An arginine near the start of the target chain offers a positive charge at one side of a site that also takes in a strand and a helix. The target is the molybdopterin synthase sulfur carrier subunit from Phlebotomus, possibly just one domain of it, and the binder is a 124-residue nanobody. All structures and binding effects here are predictions from computer-built interfaces, not measurements.

Target sequence: MSDRVQVKVLFFAKCREIAGVSSVLYCVPPRVDRHLLVDEICDKFGFGNIRENLIVAINEQYCSAEAGGVLEIKEGDEIALIPPISGG

Starting nanobody: DVQLVESGGGLVQPGGSLRLSCAYSGSTDNIDFIDWYRQAPGKERELVAGIYFFKYSGADSTNYADSVKGRFTISRDSAKNTVYLQMNSLKPEDTAVYYCNAGVLINYVMQRYWGQGTQVTVSS

Computed backbone of the complex, before any changes:
């Protein structure tokens, strides 16, 4: 079993506006269910209104919605939360 | 700040059992995870077991080092602000100082807090 991994969680657009910062340093399990992680971050930073439509990217590669729910995360990874395009 | 106090260590014969407790206090609402580490004399500190609190989903995620799987169980009692490590089928190689560690997000930075440790000695 590996230690907790430290990652940089990046906030873009509406997420950045709500959070008030562009990133946080966060420790996560190296294998984590995508929905559990996203839900936790959304509740911590107030992304509830856009939670269901956030796009998750790891090191600039989008996570497929149809891949299993488990993310594989390594020390130093960057996890981006990218809000949906507003239908303004 | 978060404070951690370990207890429950002691001397036990091979094959015996101990339950360690990690009582946490302070700003406990922000704790993301509690991990147990151990350090034997002359060795590096190593992760033994961990529990991640997905508190908004209500789920806990546990993980274990291969050397303790099937023998150790990590659990928590959130009403008592305590994490437990149940250690069964203890072996001499489990002898170490056991530390709990908390990960806490404070001001957008993950902080790690350590307890003072509790000695576990497995010997005839």
């Amino acid at each position: 079993m590996s230690d907790r991994v430290q990652v940089k969680v990046l906030f873009f657009a509406k997420c950045r506006e709500i959070a008030g910062v562009s990133s946080v340093l966060y420790c996560v399990p190296p294998r984590v269910d995508r929905h559990l992680l996203v839900d936790e971050i959304c509740d911590k930073f107030g992304f509830g209104n856009i939670r269901e439509n956030l796009i998750v990217a790891i090191n600039e590669q989008y996570c497929s919605a149809e891949a299993g729910g488990v993310l594989e995360i390594k020390e130093g990874d960057e996890i981006a939360l990218i809000p949906p395009i507003s239908g303004g | 700040d978060v404070q951690l106090v370990e207890s429950g260590g002691g001397l036990v014969q091979p094959g015996g059992s101990l339950r360690l407790s990690c009582a946490y206090s302070g700003s406990t609402d922000n704790i993301d995870f509690i991990d147990w580490y151990r350090q034997a004399p002359g060795k590096e500190r190593e992760l033994v077991a961990g529990i991640y609190f997905f508190k908004y989903s209500g789920a806990d995620s546990t993980n274990y080092a291969d050397s303790v799987k099937g023998r150790f169980t990590i659990s928590r009692d959130s009403a008592k602000n305590t994490v437990y490590l149940q250690m069964n089928s203890l072996k001499p190689e489990d002898t170490a100082v056991y530390y709990c560690n908390a990960g806490v997000l404070i001001n957008y930075v993950m902080q790690r807090y350590w307890g003072q440790g509790t000695q576990v000695t497995v010997s005839s």

Numbering runs sequentially along each chain, not by an antibody scheme. At the start, the binder's CDR1 loop meets target Arg4, Tyr26 and Lys44, CDR2 lies against the helix around target Glu40, and CDR3 pairs with the strand at target Leu25. Each mutant is built from the current lead, the best design so far, and compared with it.

## Mutant 1

What does Y108F do in CDR3? Predicted binding is essentially unchanged, so the starting design stays. Phenylalanine still packs against target Val21, Val24 and Phe45, but loses the hydrogen bonds to the backbones of target Ala19 and Leu25. Those bonds appear dispensable here.

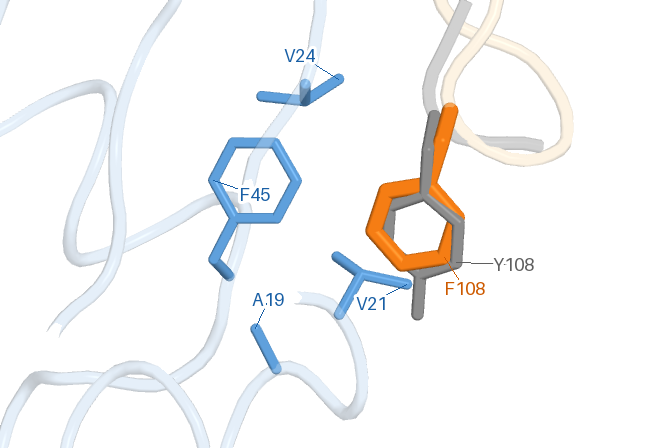
Y108F (old side chain gray, new orange) is shown with target Ala19, Val21, Val24 and Phe45 (blue). Throughout, dashed lines are the polar contacts of just the one model drawn; the description keeps to bonds found in a majority of the models.

## Mutant 2

How does F33I in CDR1 fare with L105Y in CDR3? The pair is predicted to destabilize the complex greatly. Binder Phe33 lay against target Arg4 and Cys27, and binder Leu105 against target Tyr26 and Phe45. No reliable pose emerges, and either edit could be responsible.

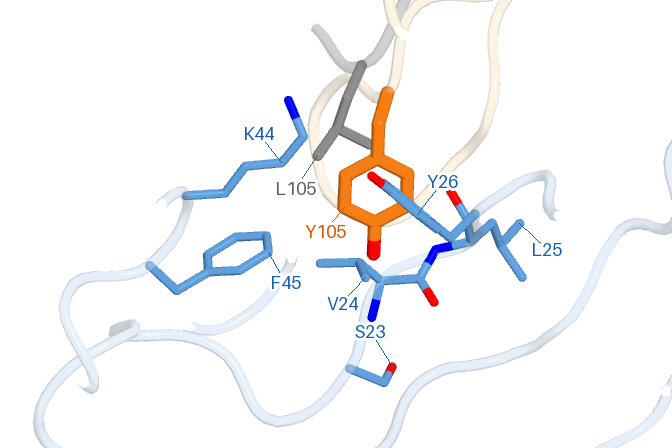
L105Y, overlaid on the earlier pose, is shown near target Tyr26, Lys44 and Phe45.

## Mutant 3

What follows from S57D in CDR2? It is predicted to diminish binding. The serine only grazed target Leu36, and the mutant's placement is uncertain. An added negative charge may suit this acidic helix poorly.

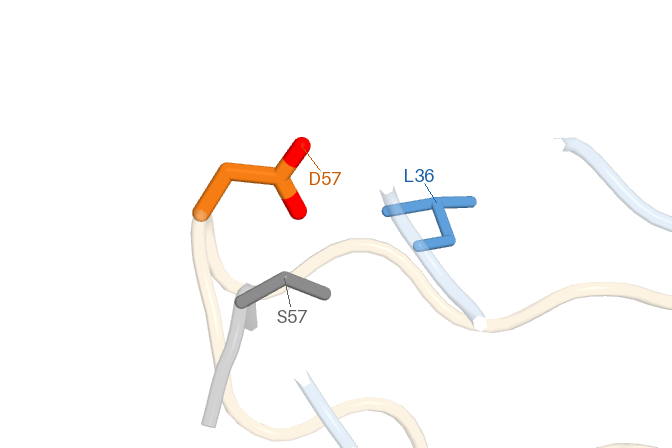
S57D is overlaid on the earlier pose beside target Leu36.

## Mutant 4

What about G50Q, also in CDR2? This edit is predicted to destabilize the complex. Glycine barely reached target Arg4, so glutamine may crowd the spot, though there is no dependable pose to confirm it.

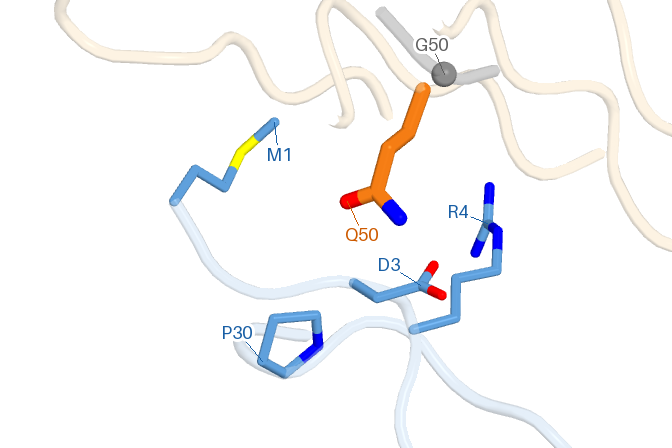
G50Q is shown with target Met1, Asp3, Arg4 and Pro30.

## Mutant 5

Does F53L in CDR2 matter? Binding is predicted to diminish. The ring hardly touched target Glu40 and the mutant cannot be placed with confidence, so contacts do not explain the result.

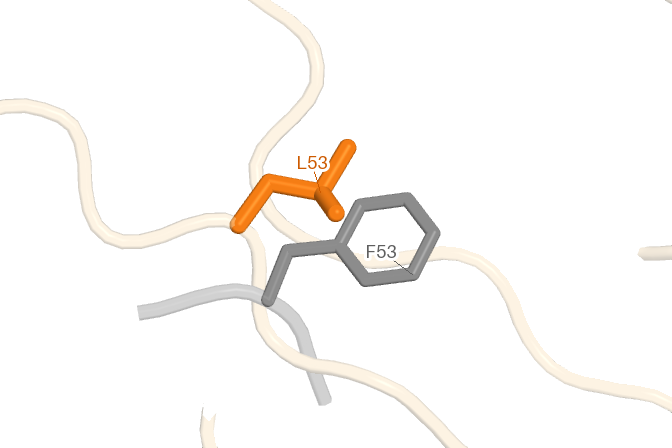
F53L is shown with no target residue close enough to draw.

## Mutant 6

What happens with Y56N in CDR2? It is predicted to boost binding greatly and becomes the current lead. Tyrosine packed on target Asp43 and made a backbone hydrogen bond to target Glu40, whereas asparagine merely brushes Asp43.

The pose shifts: binder Tyr52 leaves target Arg4 to pack on Glu40 and hydrogen-bond to its backbone, while binder Asp32 escapes Glu40's like charge and packs on target Lys44. Removing the ring probably permits this better seating.

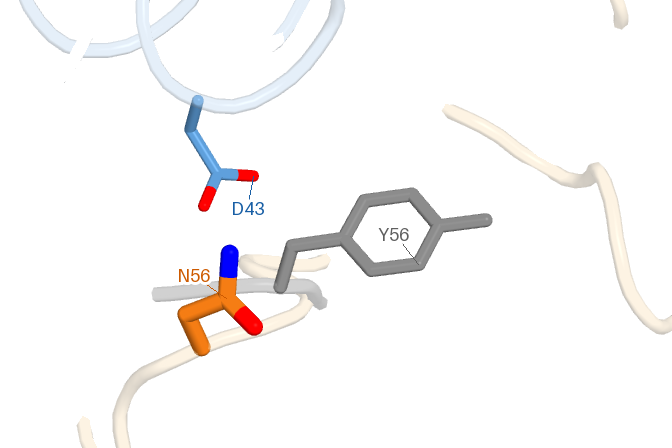
Y56N is shown near target Asp43, with the old binder overlaid on the new pose.

## Mutant 7

How do N56F and Y108H behave together? A large destabilization of the complex is predicted. Binder Phe56 packs on target Asp39 and Asp43, and binder His108 keeps target Val21 and Val24 but loses the backbone bond to Leu25. The pose shifts, returning binder Asp32 to target Glu40. That reversal casts suspicion on the ring at 56, although neither edit is isolated.

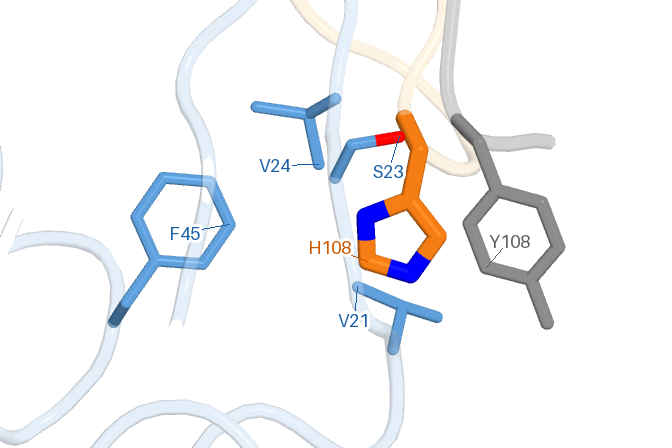
Y108H is shown with target Val21, Val24 and Phe45.

## Mutant 8

What is the effect of M110Q in CDR3? It is predicted to diminish binding sharply. Methionine paired with the backbone of target Leu25 and packed on Tyr26 and Cys27. The mutant has no trustworthy pose, leaving the cause unclear.

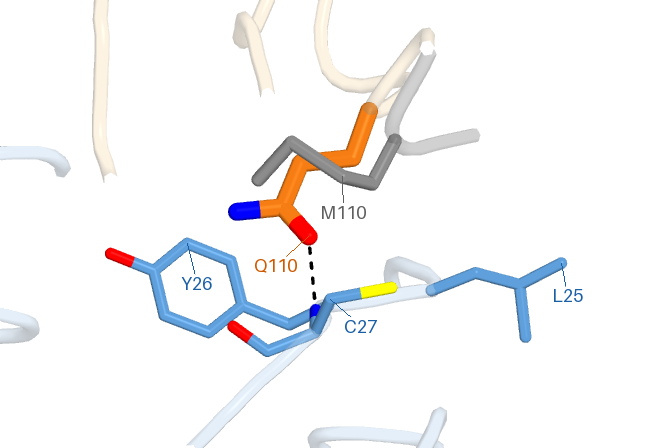
M110Q is shown with target Leu25, Tyr26 and Cys27.

## Mutant 9

And if M110Q comes with F54G in CDR2? The combination is predicted to stabilize the complex, and both edits enter the current lead. Binder Gln110 keeps the Leu25 and Tyr26 contacts and hydrogen-bonds to the backbone of target Cys27.

Binder Gly54 gives up the ring's packing on target Asp39, Glu40 and Asp43, while binder Tyr52 and Ser57 gain contacts with Asp43. Only F54G separates this mutant from the previous one, so it makes the difference when Gln110 is present, perhaps by letting CDR2 settle against the helix.

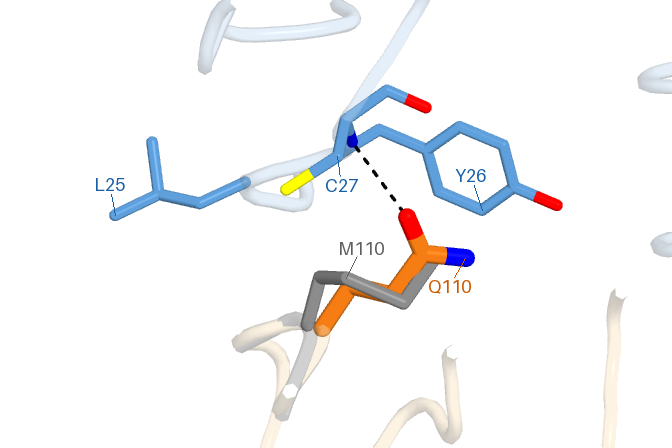
M110Q in the double mutant is shown with target Leu25, Tyr26 and Cys27.

## Mutant 10

What comes of F33Y with Y52F in CDR2? Together they are predicted to destabilize the complex severely, with no reliable pose. Binder Phe33 packed on target Arg4, and binder Tyr52 hydrogen-bonded to target Asp43 and the backbones of Glu40 and Lys44. Losing that hydroxyl is a plausible but unproven cause.

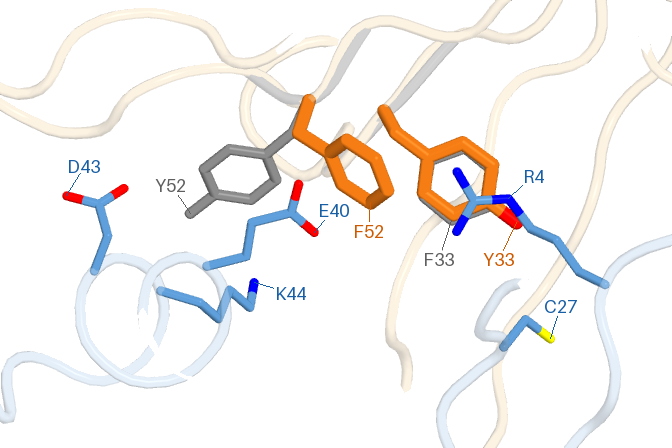
Y52F and F33Y, overlaid on the earlier pose, are shown with target Arg4, Glu40, Asp43 and Lys44.

## Mutant 11

How does D32S in CDR1 turn out? Predicted binding diminishes steeply. Aspartate formed a salt bridge with target Lys44, which neutral serine cannot replace. That loss likely explains why no convincing pose is found.

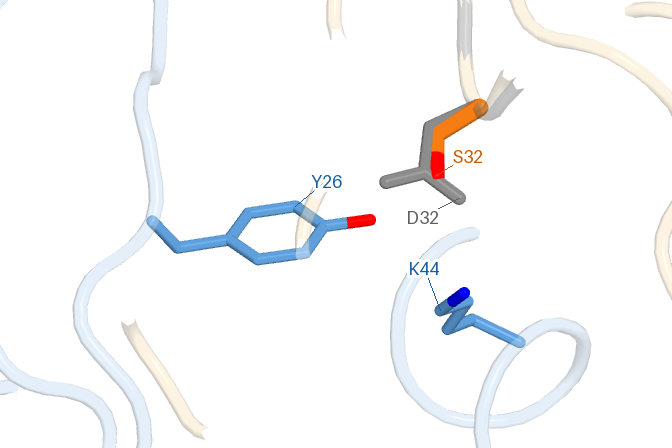
D32S is overlaid on the earlier pose near target Tyr26 and Lys44.

## Mutant 12

What about D32W with Y108D? This mutant is predicted to be far less stable in complex, and its pose is unresolved. Tryptophan removes the charge facing target Lys44, while aspartate replaces a ring that rested on hydrophobic target Val21. Both could contribute.

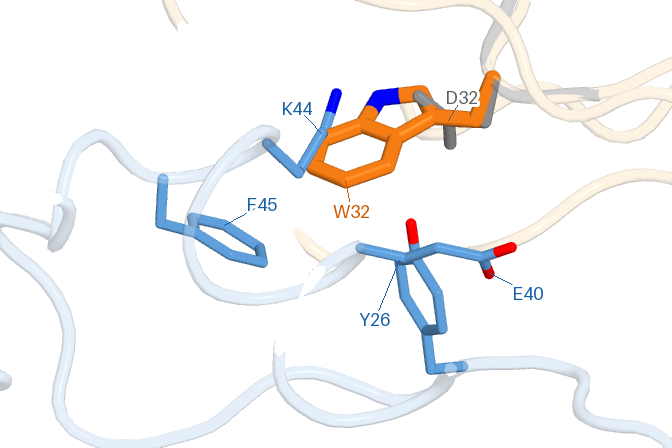
D32W is overlaid on the earlier pose near target Tyr26, Glu40, Lys44 and Phe45.

## Mutant 13

What does L105P do in CDR3? It is predicted to destabilize the complex markedly, leaving no credible pose. Leucine packed against target Val24, Lys44 and Phe45. Proline has less reach and restricts the backbone, so it may spoil both packing and loop shape.

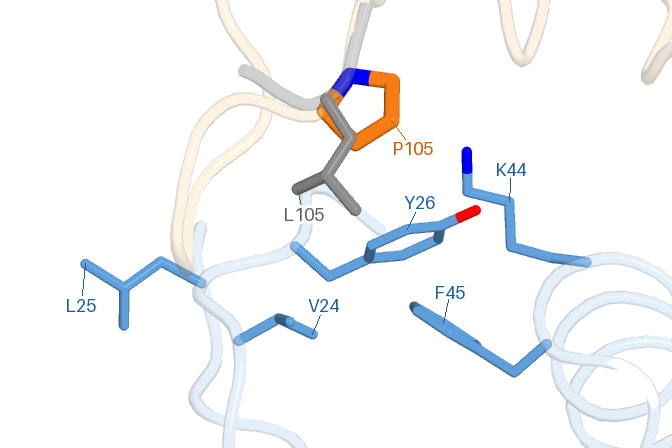
L105P is overlaid on the earlier pose near target Val24, Lys44 and Phe45.

## Mutant 14

How does F33D fare alongside K55H in CDR2? The pair is predicted to boost binding and becomes the current lead. Binder Asp33 trades packing on target Arg4 for a salt bridge. Binder His55 keeps lysine's contacts with target Asp43 and Lys44 and adds a hydrogen bond to Lys44. Both edits plausibly improve charge matching, but their shares cannot be separated.

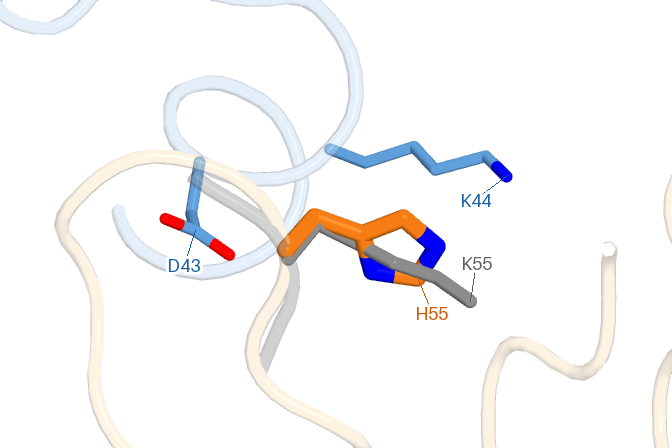
K55H is shown with target Asp43 and Lys44.

## Mutant 15

What does Y52F do alone? Binding is predicted to diminish drastically. Tyrosine hydrogen-bonded to target Glu40, Asp43 and Lys44, but phenylalanine holds no steady target contact. The pose shifts, and binder His55 and Ser61 lose hydrogen bonds too, suggesting that the hydroxyl anchors this region.

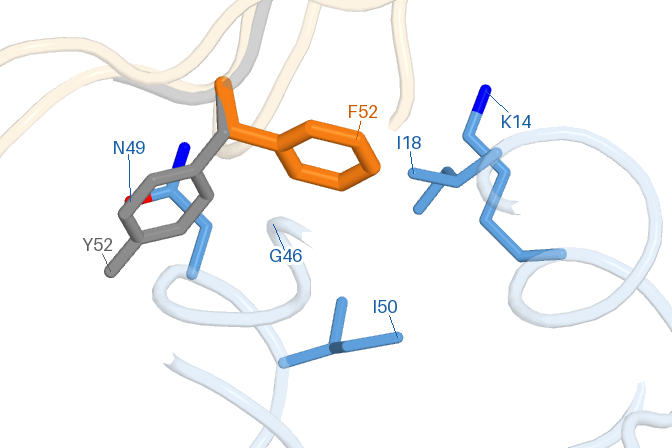
Y52F is shown near target Lys14, Ile18, Gly46, Asn49 and Ile50, with the old binder overlaid on the new pose.

## Mutant 16

Where does Y108L leave the design? It is predicted to leave binding about the same, and the current lead stays. Leucine preserves the packing on target Val21 and Val24 and the backbone bond to Leu25, so an aromatic ring seems unnecessary.

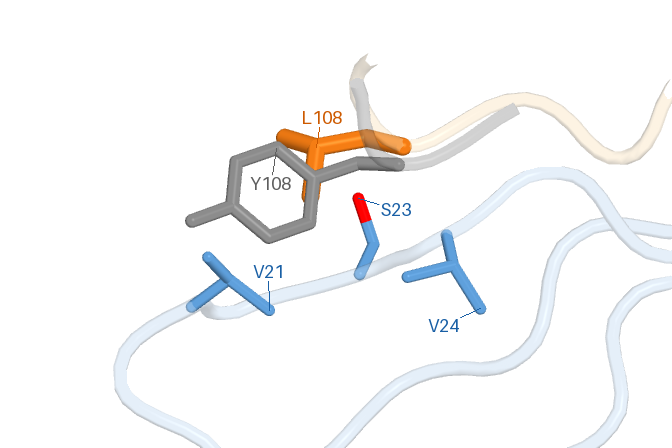
Y108L is shown with target Val21, Ser23 and Val24.

## Mutant 17

What results from G54S with V109R in CDR3? The prediction is a strongly destabilized complex, with no firm pose. Binder Gly54 skimmed target Asp43, and binder Val109 packed on target Leu25. Serine may hinder the loop, or charged arginine may suit the leucine poorly.

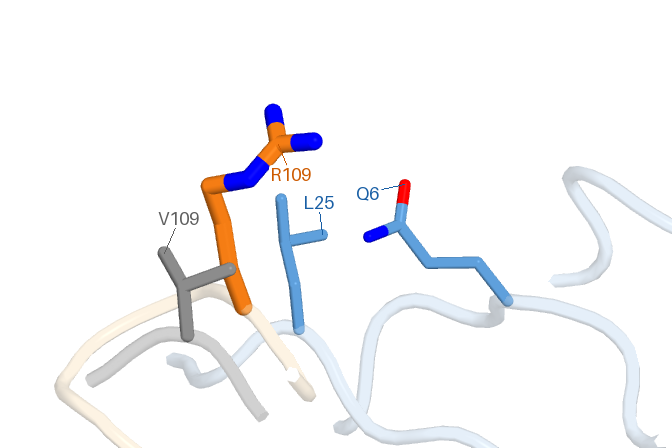
V109R is overlaid on the earlier pose near target Gln6 and Leu25.

## Mutant 18

How do H55Y and Y108V perform? They are predicted to diminish binding. Binder Val108 keeps tyrosine's contacts, but binder Tyr55 loses the hydrogen bond to target Lys44 and packing on Asp43. Binder Tyr52 also drops two hydrogen bonds. This points toward position 55 without isolating it.

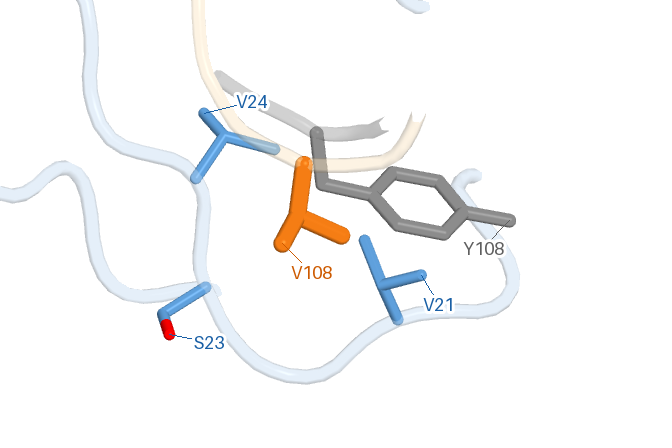
Y108V is shown with target Val21, Ser23 and Val24.

## Mutant 19

What happens when D33Y joins Y108G? The complex is predicted to be destabilized. Binder Tyr33 packs on target Arg4 without the salt bridge, and binder Gly108 keeps its bond to target Leu25 but loses Val21 and Val24. Either loss may outweigh the contacts gained elsewhere.

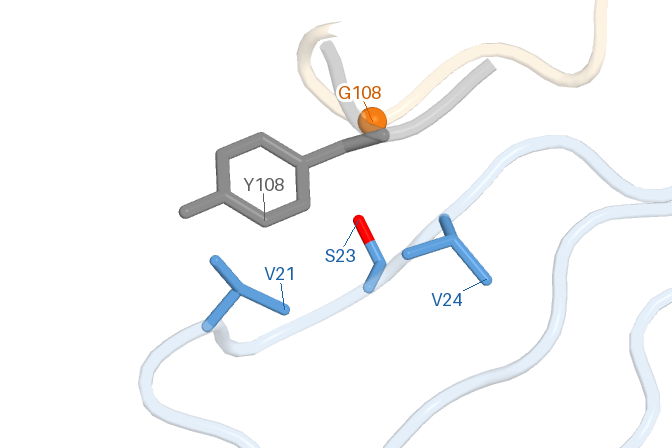
Y108G is shown with target Val21, Ser23 and Val24.

## What the predictions favor

The best design overall is mutant 14, carrying F33D, F54G, K55H, Y56N and M110Q. Its interface is modelled with confidence, and it is predicted to bind far better than the start.

Final nanobody: DVQLVESGGGLVQPGGSLRLSCAYSGSTDNIDDIDWYRQAPGKERELVAGIYFGHNSGADSTNYADSVKGRFTISRDSAKNTVYLQMNSLKPEDTAVYYCNAGVLINYVQQRYWGQGTQVTVSS

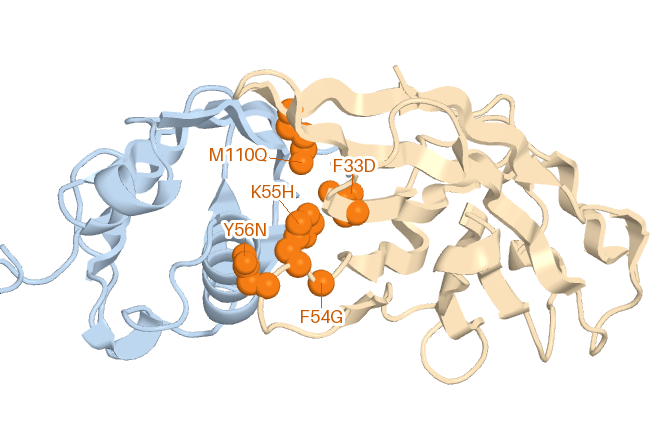
The final complex shows the target in pale blue, the binder in pale orange and the changed side chains as orange spheres.

The predictions favor acidic binder residues facing the target's positive charges: Asp32 at Lys44, and Asp33 and Asp35 at Arg4. Against the target helix at Glu40, Asp43 and Lys44, they favor the binder's Tyr52 hydroxyl, supported by His55, Gly54 and Asn56. Along the target strand, they favor backbone pairing with Leu25 from binder positions 108 and 110, leucine at 105 against Tyr26 and Phe45, and a sizeable hydrophobic side chain at 108 over Val21 and Val24. Gln110 is favored only in the company of Gly54.

They argue against removing the charge at binder position 32 or the hydroxyl at 52, and against Gln50, Leu53, Asp57, Pro105 and bulky rings at 54 and 56.